# Nanobody mutations against a CAP-Gly domain protein

The target is a CAP-Gly domain-containing protein from a bilaterian animal, and the sequence used here may be just one domain of it.

Target sequence: MGKYNPEEAARREAEKKREEEEEENAVKKIAVNDRCLVSVPGQPVRKGQVMYVGKTEFKPGWWVGIKYDEPMGKNDGTVAGKQYFSCAPKYGGFVKPIHVEVGDFPEDDDLGLDDEL

The site of interest combines strand residues Leu37, Lys47, Val100 and Glu101 with loops that supply Ser39 through Val45, Met72, Ile98, His99, Phe105, Asp108 and Asp109. The binder is a nanobody of 124 residues.

Starting binder: QVQLVESGGGLVQAGDSLTLSCAASGRTSSIYFVGWFRQHPGKEREFVASIIWGGTIKYYADSVKGRFTISRDDVKNMVYLQMNSLKPEDTAVYYCAALTGGGYLRNPEDYSYWGQGTQVTVSS

The two are predicted to dock like this:
């Protein structure tokens, strides 16, 4: 059992407020149908399309639902029986807005076209 | 198709600061991340820091958090590594590298383009 430290509690509260502001600022830049690059620590960098932005029933805070261009997700847009969007199995995932960069990230051109050249 | 050139290495004393620069040219629109790696004598390259190309997302190795800062200049296509509070164990050849496809940010084998390296030596 640790002792209460008011100076440490104040530092933690300030850090929490900073993180919440960061999340709110990040989510303002993200819209459904945006192309994006997703970089979650410990996972490969992947491209996809934003399919959902909002609150969820499975965890608090803002969440971004992504349809990845390859089957590198965990779901099909449904989590714990609630559908947030629809995609093929393993193409969907949910990530925190701070890991999402929207921008000019088009799908790779038709694989057949690149292979033909 | 991406060329990277490092500069700014040198000999400094423990506690000093140093800024490394990485100039990117060629098909820079294909870059997802630019990363800094370092290679200690007799060891393999290890991840130091990375920054998303065209954005603000950054990652750091635990050993450099709070001491090193990665940044970029979009107009000049430059990525910088500001190294503060340098220690002798930071002595290494530092490389910048470009991730242009899906892959792990911390895995040097996933980076397709590499600079020539710049030596940083920190004397005690």
């Amino acid at each position: 059992m640790g002792k209460y430290n008011p100076e440490e509690a104040a530092r933690r509260e300030a850090e929490k407020k900073r993180e919440e502001e960061e999340e709110e600022n990040a989510v303002k830049k993200i819209a459904v149908n945006d192309r994006c690059l997703v970089s979650v620590p410990g996972q490969p960098v992947r491209k996809g399309q934003v399919m959902y932005v909002g609150k969820t029933e499975f965890k608090p805070g803002w969440w971004v639902g992504i349809k990845y261009d390859e089957p590198m997700g965990k779901n099909d847009g449904t989590v714990a029986g609630k559908q947030y969007f629809s995609c093929a199995p393993k193409y969907g995932g949910f990530v925190k807005p701070i890991h999402v960069e929207v921008g000019d990230f088009p799908e790779d051109d038709d694989l057949g076209l690149d292979d033909e050249l | 198709q991406v060329q990277l050139v490092e500069s700014g290495g040198g000999l400094v004393q423990a506690g000093d600061s140093l800024t490394l620069s990485c100039a990117a040219s060629g098909r820079t629109s294909s870059i997802y991340f630019v990363g800094w790696f370092r290679q200690h004598p007799g060891k393999e390259r290890e991840f130091v820091a990375s920054i998303i190309w065209g954005g603000t997302i950054k990652y750091y190795a635990d050993s450099v958090k709070g001491r090193f800062t990665i940044s970029r200049d979009d107009v000049k296509n430059m990525v910088y590594l500001q190294m503060n509070s340098l220690k002798p164990e930071d002595t290494a050849v530092y490389y910048c590298a470009a991730l242009t496809g899906g892959g792990y940010l911390r895995n040097p084998e996933d980076y397709s383009y590499w600079g020539q390296g710049t030596q940083v030596t920190v004397s005690s």

Every structure and every effect on binding described here comes from computation, not from an experiment. Numbering runs sequentially along each chain, without an antibody scheme, and mutations are always in the binder. Each trial is made on, and compared with, the template, meaning the best design so far. The first template is the starting binder, which has no reliably modelled pose on the target.

## The three CDR loops

Q: Say we engineer Ile52Trp/Tyr104Val into the binder in trial 1. Is the prediction a gain, a loss, or no real change in binding?

A: A loss. The pair puts a bulkier side chain in CDR2 and replaces a CDR3 aromatic with a small branched one. Neither the template nor the variant docks convincingly, so contacts cannot explain the result or divide the blame. The template stays.

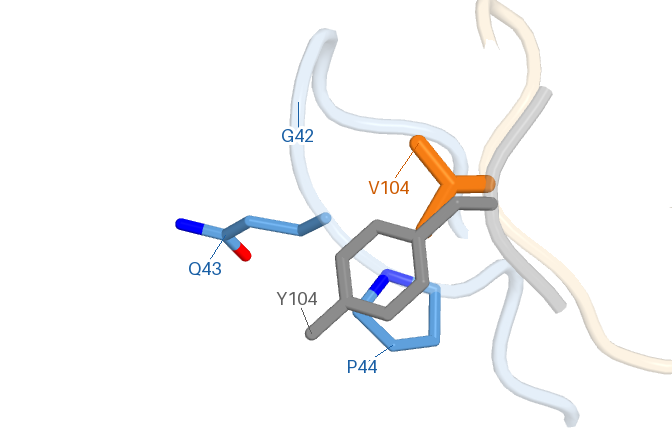
Tyr104Val is shown with target Gly42, Gln43 and Pro44, with the old side chain gray, the new one orange and target residues blue, as in all the close-ups. Dashes in these pictures mark polar contacts in a single prediction; the description keeps to bonds found in a majority of the models.

Q: What is the predicted effect of Ile57Leu/Leu99Val on binding in trial 2?

A: Negative. Both mutations, in CDR2 and CDR3 respectively, keep a hydrophobic side chain while changing its branching. The pose remains uncertain and offers no explanation. Neither is kept.

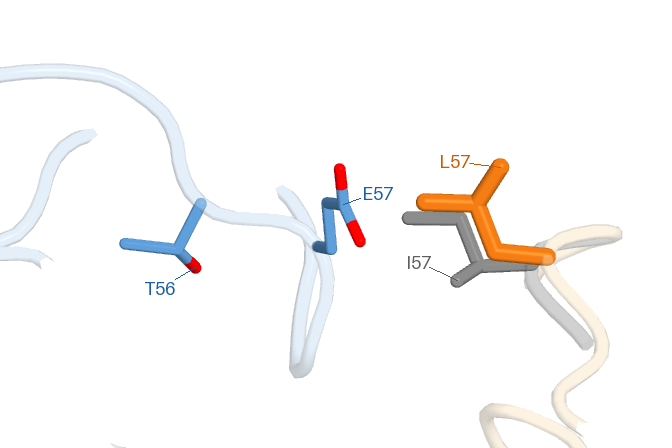
Ile57Leu is shown with target Thr56 and Glu57, with the old binder laid onto the new pose.

Q: Briefly, what is the expected effect of Phe33Tyr in trial 3?

A: It is expected to diminish binding. The mutation adds only a hydroxyl to a CDR1 ring, but without a dependable pose we cannot say what that group meets. Phe33 stays.

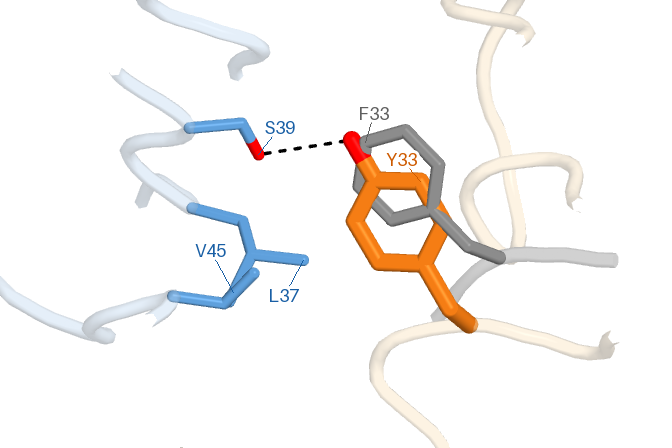
Phe33Tyr is shown with target Leu37, Ser39 and Val45.

Q: Would Gly103Val, in trial 4, be a gain or a loss for predicted binding?

A: A loss. Valine adds bulk and restricts the CDR3 backbone where glycine leaves it free. Again there are no trustworthy contacts to show whether either matters, and the template is unchanged.

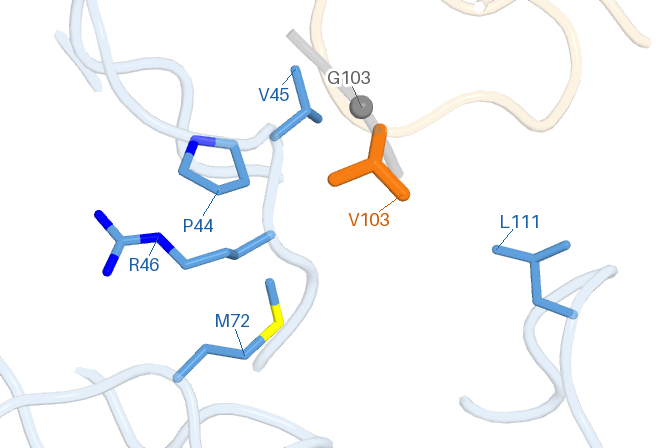
Gly103Val is shown with target Pro44, Val45, Arg46, Met72 and Leu111.

## The target's Ser39 loop and nearby strands

Q: Suppose trial 5 puts Leu105Phe into CDR3. Does modelled binding gain, lose, or hold steady?

A: It gains, by a large margin. The binder now takes up a well-defined pose, with its Phe105 resting against target Ser39, Pro41 and Val45. A flat aromatic ring suits the nonpolar surfaces of proline and valine, and may help the binder settle on this loop. The earlier pose is too uncertain for a direct comparison of contacts. This design becomes the template.

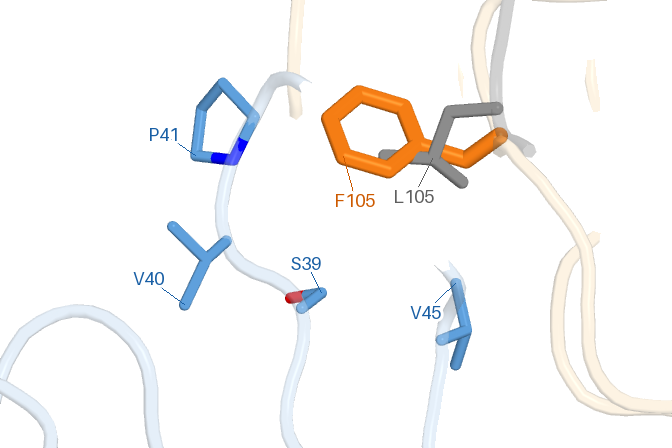
Leu105Phe is shown with target Ser39, Val40, Pro41 and Val45.

Q: What effect is Tyr59Gln/Gly102Pro predicted to have in trial 6?

A: A strongly negative one. In CDR2, Tyr59 hydrogen bonds to both the backbone and the side chain of target Ser39, and packs against Ser39 and Pro41. Glutamine only grazes Ser39. In CDR3, Gly102 just brushes target Val45, whereas proline lies against target Met72.

Elsewhere, binder Tyr32 loses its packing on target Val45, and binder Phe105 leaves target Ser39 and Pro41. Removing a ring that both packs and hydrogen bonds is a plausible cause, though this trial cannot separate the two mutations. The template stays.

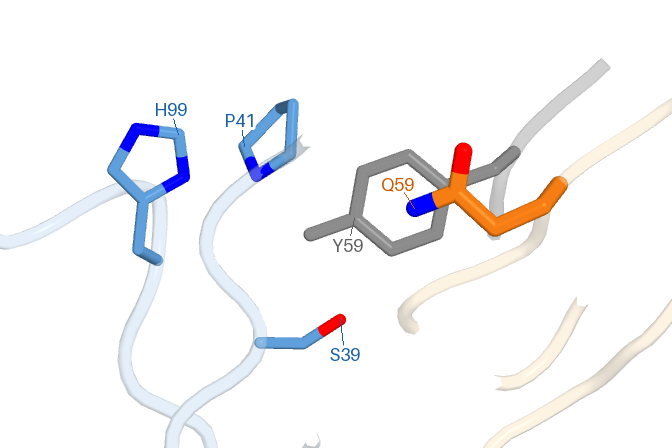
Tyr59Gln is shown with target Ser39, Pro41 and His99.

Q: What should we expect of Ile52Val/Gly102Pro in trial 7?

A: It is expected to enhance binding. Valine at position 52 keeps the partners that isoleucine has: Leu37, Glu101 and the target's own Phe105. Pro102 again replaces a glancing contact with target Val45 by packing on target Met72, and binder Tyr32 now packs against target Asp108.

Proline may stiffen CDR3 while offering methionine a nonpolar surface, but neither mutation is tested alone, so they share the credit. The result does suggest that Tyr59Gln is the costly part of trial 6. Both mutations enter the template.

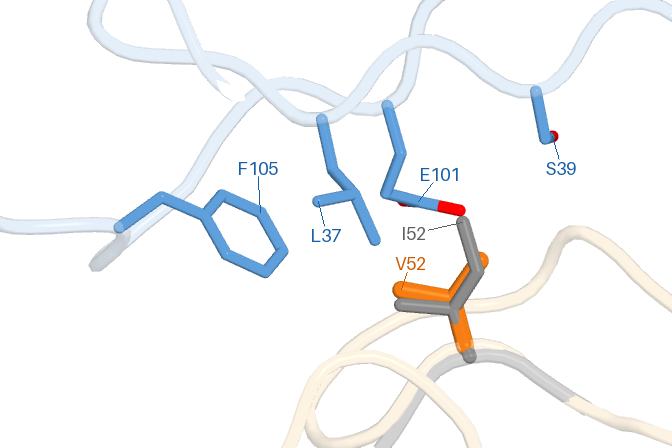
Ile52Val is shown with target Leu37, Ser39, Glu101 and Phe105.

Q: Would the reversion Phe105Leu, in trial 8, be a predicted gain or loss?

A: Neither one. Phenylalanine touches target Pro41 and Val45, while leucine retains only Val45. Binder Val52 also loses its packing on target Leu37, binder Thr56 its side-chain hydrogen bond to target Glu101, and binder Ile57 its packing on target His99.

The contacts do not explain why these losses cost so little. Perhaps the ring matters less once Val52 and Pro102 are present, which would reconcile this result with trial 5. The template keeps Phe105.

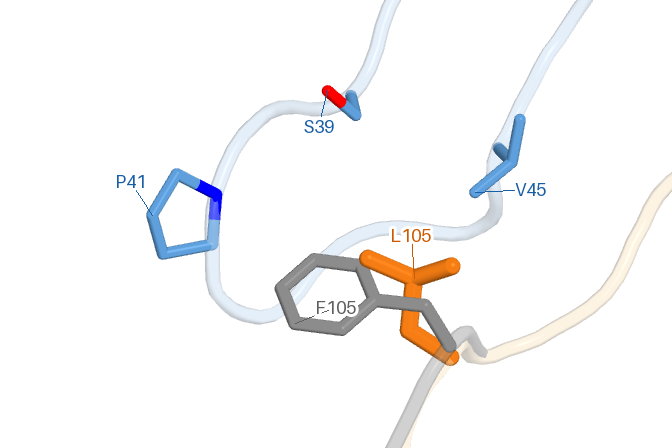
Phe105Leu is shown with target Ser39, Pro41 and Val45.

Q: Say we introduce Thr56Asp/Gly103Asn in trial 9. Is the forecast for binding a gain, a loss, or no real change?

A: A loss. Thr56, in CDR2, hydrogen bonds to target Glu101 through both its backbone and its side chain. Aspartate keeps the backbone bond but gives up the other, and brings a negative charge close to the glutamate. Asn103 preserves the backbone-to-backbone hydrogen bond that Gly103 makes with target Val45.

Charge repulsion is the likelier explanation, although a cost from asparagine cannot be excluded. Neither mutation is carried forward.

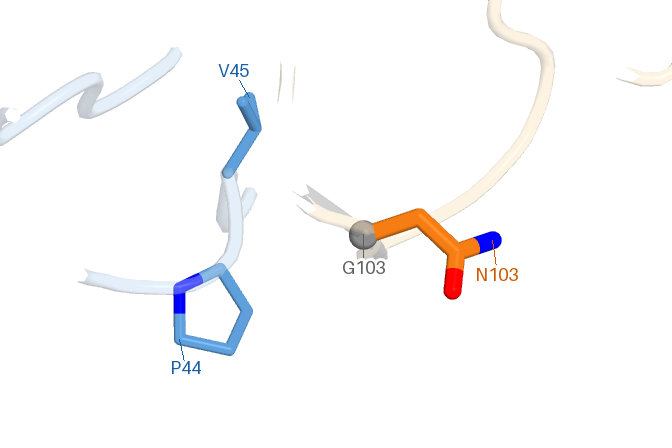
Gly103Asn is shown with target Pro44 and Val45.

## Where CDR1 and CDR3 meet the target

Q: What is the computed effect of Tyr32Phe on binding in trial 10?

A: Strongly negative. Tyr32, in CDR1, packs against target Leu37, Val45, Lys47 and Asp108, and hydrogen bonds to Asp108. Phenylalanine keeps the packing on Leu37, Val45 and Lys47 but loses Asp108 altogether.

The two side chains differ only by a hydroxyl, so this is a clean comparison. It suggests that tyrosine's value lies in delivering a hydrogen bond donor to the aspartate while its ring covers nonpolar surface. Tyr32 stays.

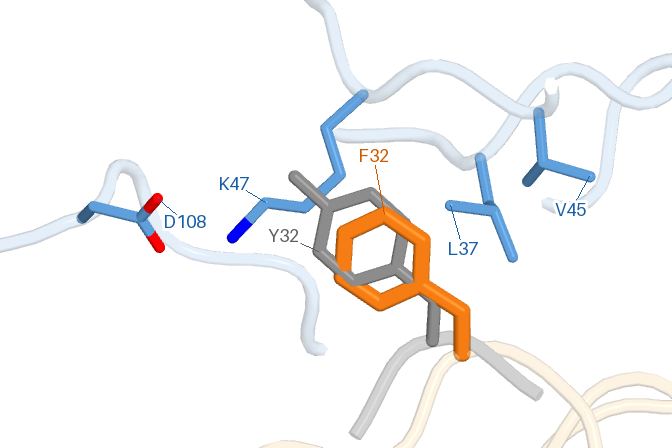
Tyr32Phe is shown with target Leu37, Val45, Lys47 and Asp108.

Q: In short, how is Tyr32Lys/Leu99Met expected to affect binding in trial 11?

A: It is expected to diminish binding greatly. Lys32 forms a salt bridge with target Asp108 in place of tyrosine's hydrogen bond. It still packs on target Leu37 and Lys47, but no longer on Val45. In CDR3, Met99 lies against target Val45 as Leu99 does. Binder Tyr59 gains a hydrogen bond to target His99, while binder Pro102 loses target Met72.

A flexible lysine may be a poor substitute for the ring even with a matching charge, though methionine could share the blame. The template is unchanged.

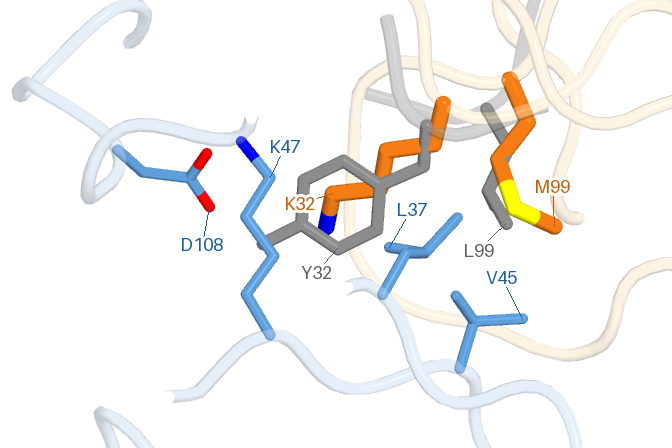
Tyr32Lys/Leu99Met is shown with target Leu37, Val45, Lys47 and Asp108.

Q: Would Leu99Arg, in trial 12, be a gain or a loss for modelled binding?

A: A large loss. Leu99 packs against target Val45, and with arginine in its place the binder no longer has a credible pose. A long, charged side chain probably fits badly against this hydrophobic spot. Hydrophobicity alone may not be enough, since the designs carrying valine or methionine here also fare worse, each with a second mutation. Leu99 stays.

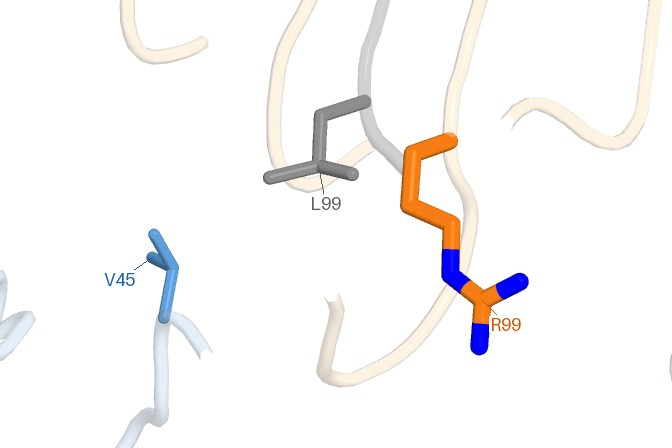
Leu99Arg is shown with target Val45.

Q: Suppose we build Phe33Met into the binder for trial 13. Is a gain, a loss, or no real change predicted?

A: A gain. Phe33 packs against target Leu37, Ser39 and Val45, whereas methionine touches only Val45. Meanwhile, binder Tyr59 picks up a hydrogen bond to target His99.

Having fewer contacts is evidently not always a drawback. A slimmer, more flexible side chain may let its neighbours sit better, an inference that also fits the predicted loss with the larger tyrosine in trial 3. Met33 joins the template.

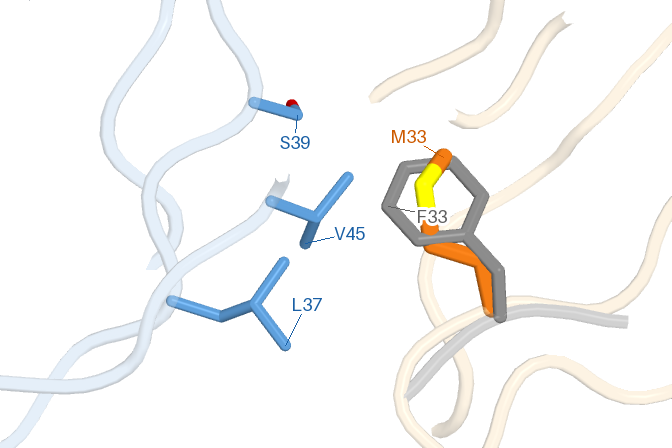
Phe33Met is shown with target Leu37, Ser39 and Val45.

Q: What is the modelled effect of Tyr32Trp/Phe105Leu in trial 14?

A: Negative. Tryptophan keeps tyrosine's packing on target Leu37, Val45 and Lys47 and extends it to Arg46, but loses both the packing and the hydrogen bond with Asp108. Leu105 holds on to target Val45 and lets go of Pro41. Binder Tyr59 also loses its bond to target His99.

Phe105Leu alone makes little difference in trial 8, but that is on an earlier template, so the cost could come from either mutation or their combination. Neither is kept.

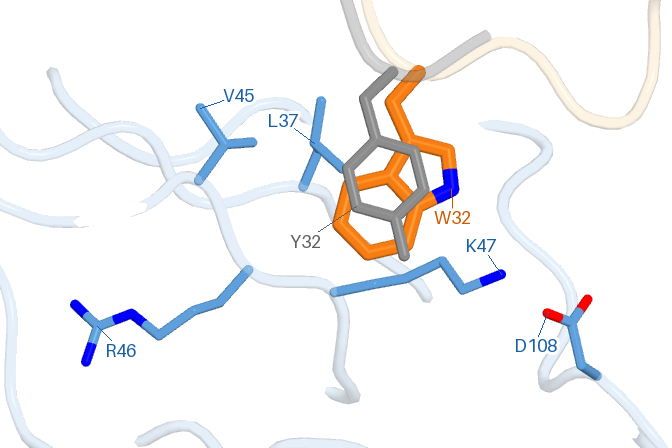
Tyr32Trp is shown with target Leu37, Val45, Arg46, Lys47 and Asp108.

Q: What is the expected effect of Tyr32Trp/Gly103Leu in trial 15?

A: It is expected to leave binding about the same. Trp32 again trades target Asp108 for Arg46. Leu103 keeps glycine's backbone hydrogen bond with target Val45, and binder Tyr59 gains packing on target His99.

The broader ring may make up for the missing bond to Asp108, or leucine may offset a cost of tryptophan. Position 103 can at least hold a side chain in this setting, despite the poorer designs with valine and asparagine. The template stays.

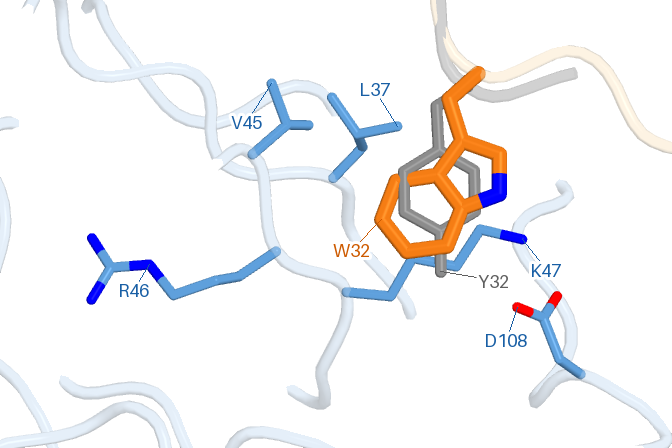
Tyr32Trp is shown with target Leu37, Val45, Arg46, Lys47 and Asp108.

Q: Would Tyr104Phe, in trial 16, raise or lower predicted binding?

A: Neither. Both rings lie along target Gly42, Gln43 and Pro44. Unlike the hydroxyl of Tyr32, that of Tyr104 has no modelled hydrogen bond to the target, which probably explains why it is dispensable. The template retains Tyr104.

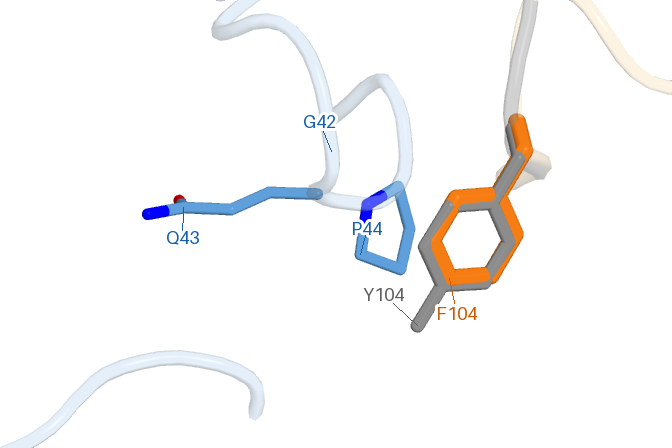
Tyr104Phe is shown with target Gly42, Gln43 and Pro44.

Q: Say we engineer Tyr104Lys in trial 17. Does computed binding show a gain, a loss, or no real change?

A: No real change. Lysine keeps the contact with target Gly42 but gives up Gln43 and Pro44, while binder Tyr59 gains packing on target His99. Tolerance of both phenylalanine and lysine suggests that the ring's packing here contributes little. The template is unchanged.

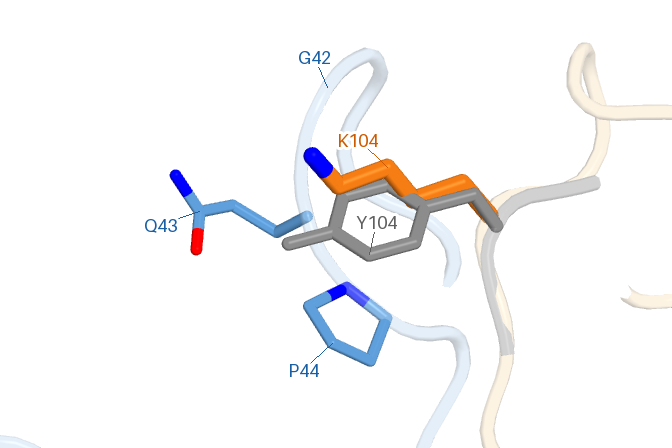
Tyr104Lys is shown with target Gly42, Gln43 and Pro44.

Q: What is the predicted effect of Tyr32Met on binding in trial 18?

A: Negative. Methionine keeps the packing on target Leu37, Val45 and Lys47 and adds Arg46, but has no contact with Asp108. The predicted loss is smaller than with phenylalanine, although the templates differ. Reaching Arg46, as tryptophan also does, may partly compensate for the missing hydrogen bond. Tyr32 stays.

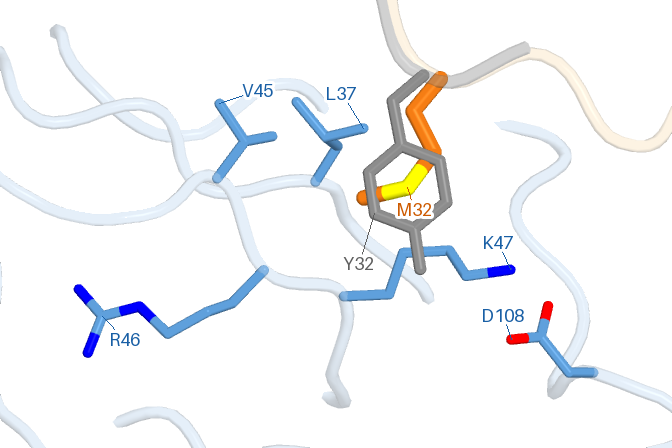
Tyr32Met is shown with target Leu37, Val45, Arg46, Lys47 and Asp108.

## The whole interface

The best design overall is the template from trial 13, carrying Phe33Met/Ile52Val/Gly102Pro/Leu105Phe. It is predicted to bind far better than the starting binder, and its interface is modelled with confidence.

Final binder: QVQLVESGGGLVQAGDSLTLSCAASGRTSSIYMVGWFRQHPGKEREFVASIVWGGTIKYYADSVKGRFTISRDDVKNMVYLQMNSLKPEDTAVYYCAALTGPGYFRNPEDYSYWGQGTQVTVSS

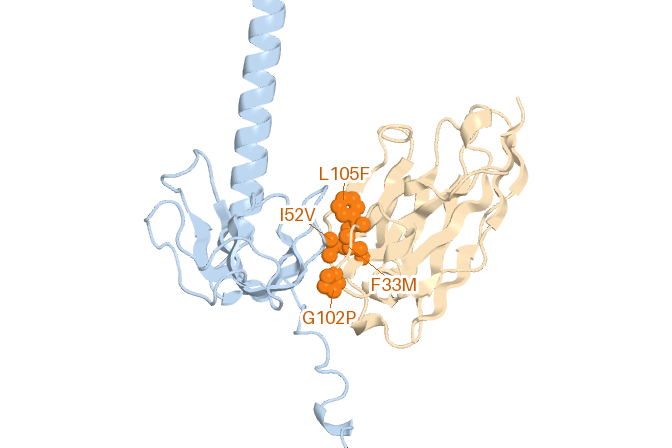
The whole final complex is shown with the target pale blue, the binder pale orange and the side chains that differ from the start as orange spheres.

The predictions favor a nonpolar cover for target Val45, supplied by binder Tyr32, Met33, Leu99 and Phe105, alongside a backbone hydrogen bond from position 103. Tyrosine is the best-supported choice at 32, where it both packs and bonds to target Asp108. Methionine is preferred to an aromatic ring at 33, and leucine to the alternatives tried at 99. Phenylalanine at 105 brings a large predicted gain at first, although leucine matches it on a later template.

In CDR2, the predictions favor Tyr59 for its packing on target Pro41 and its hydrogen bonds to Ser39 and His99. Binder Thr56 and Ile57 hold target Glu101 through their backbones. Val52, against target Leu37, Glu101 and Phe105, is favored as a pair with Pro102, against target Met72. Binder Arg27 adds a salt bridge to target Asp109, though no trial tests it, and position 104 accepts tyrosine, phenylalanine or lysine.

The clearest things to avoid, by these predictions, are arginine at 99 and phenylalanine or methionine at 32. Paired mutations also argue, less firmly, against lysine at 32, glutamine at 59 and a negative charge at 56 beside target Glu101.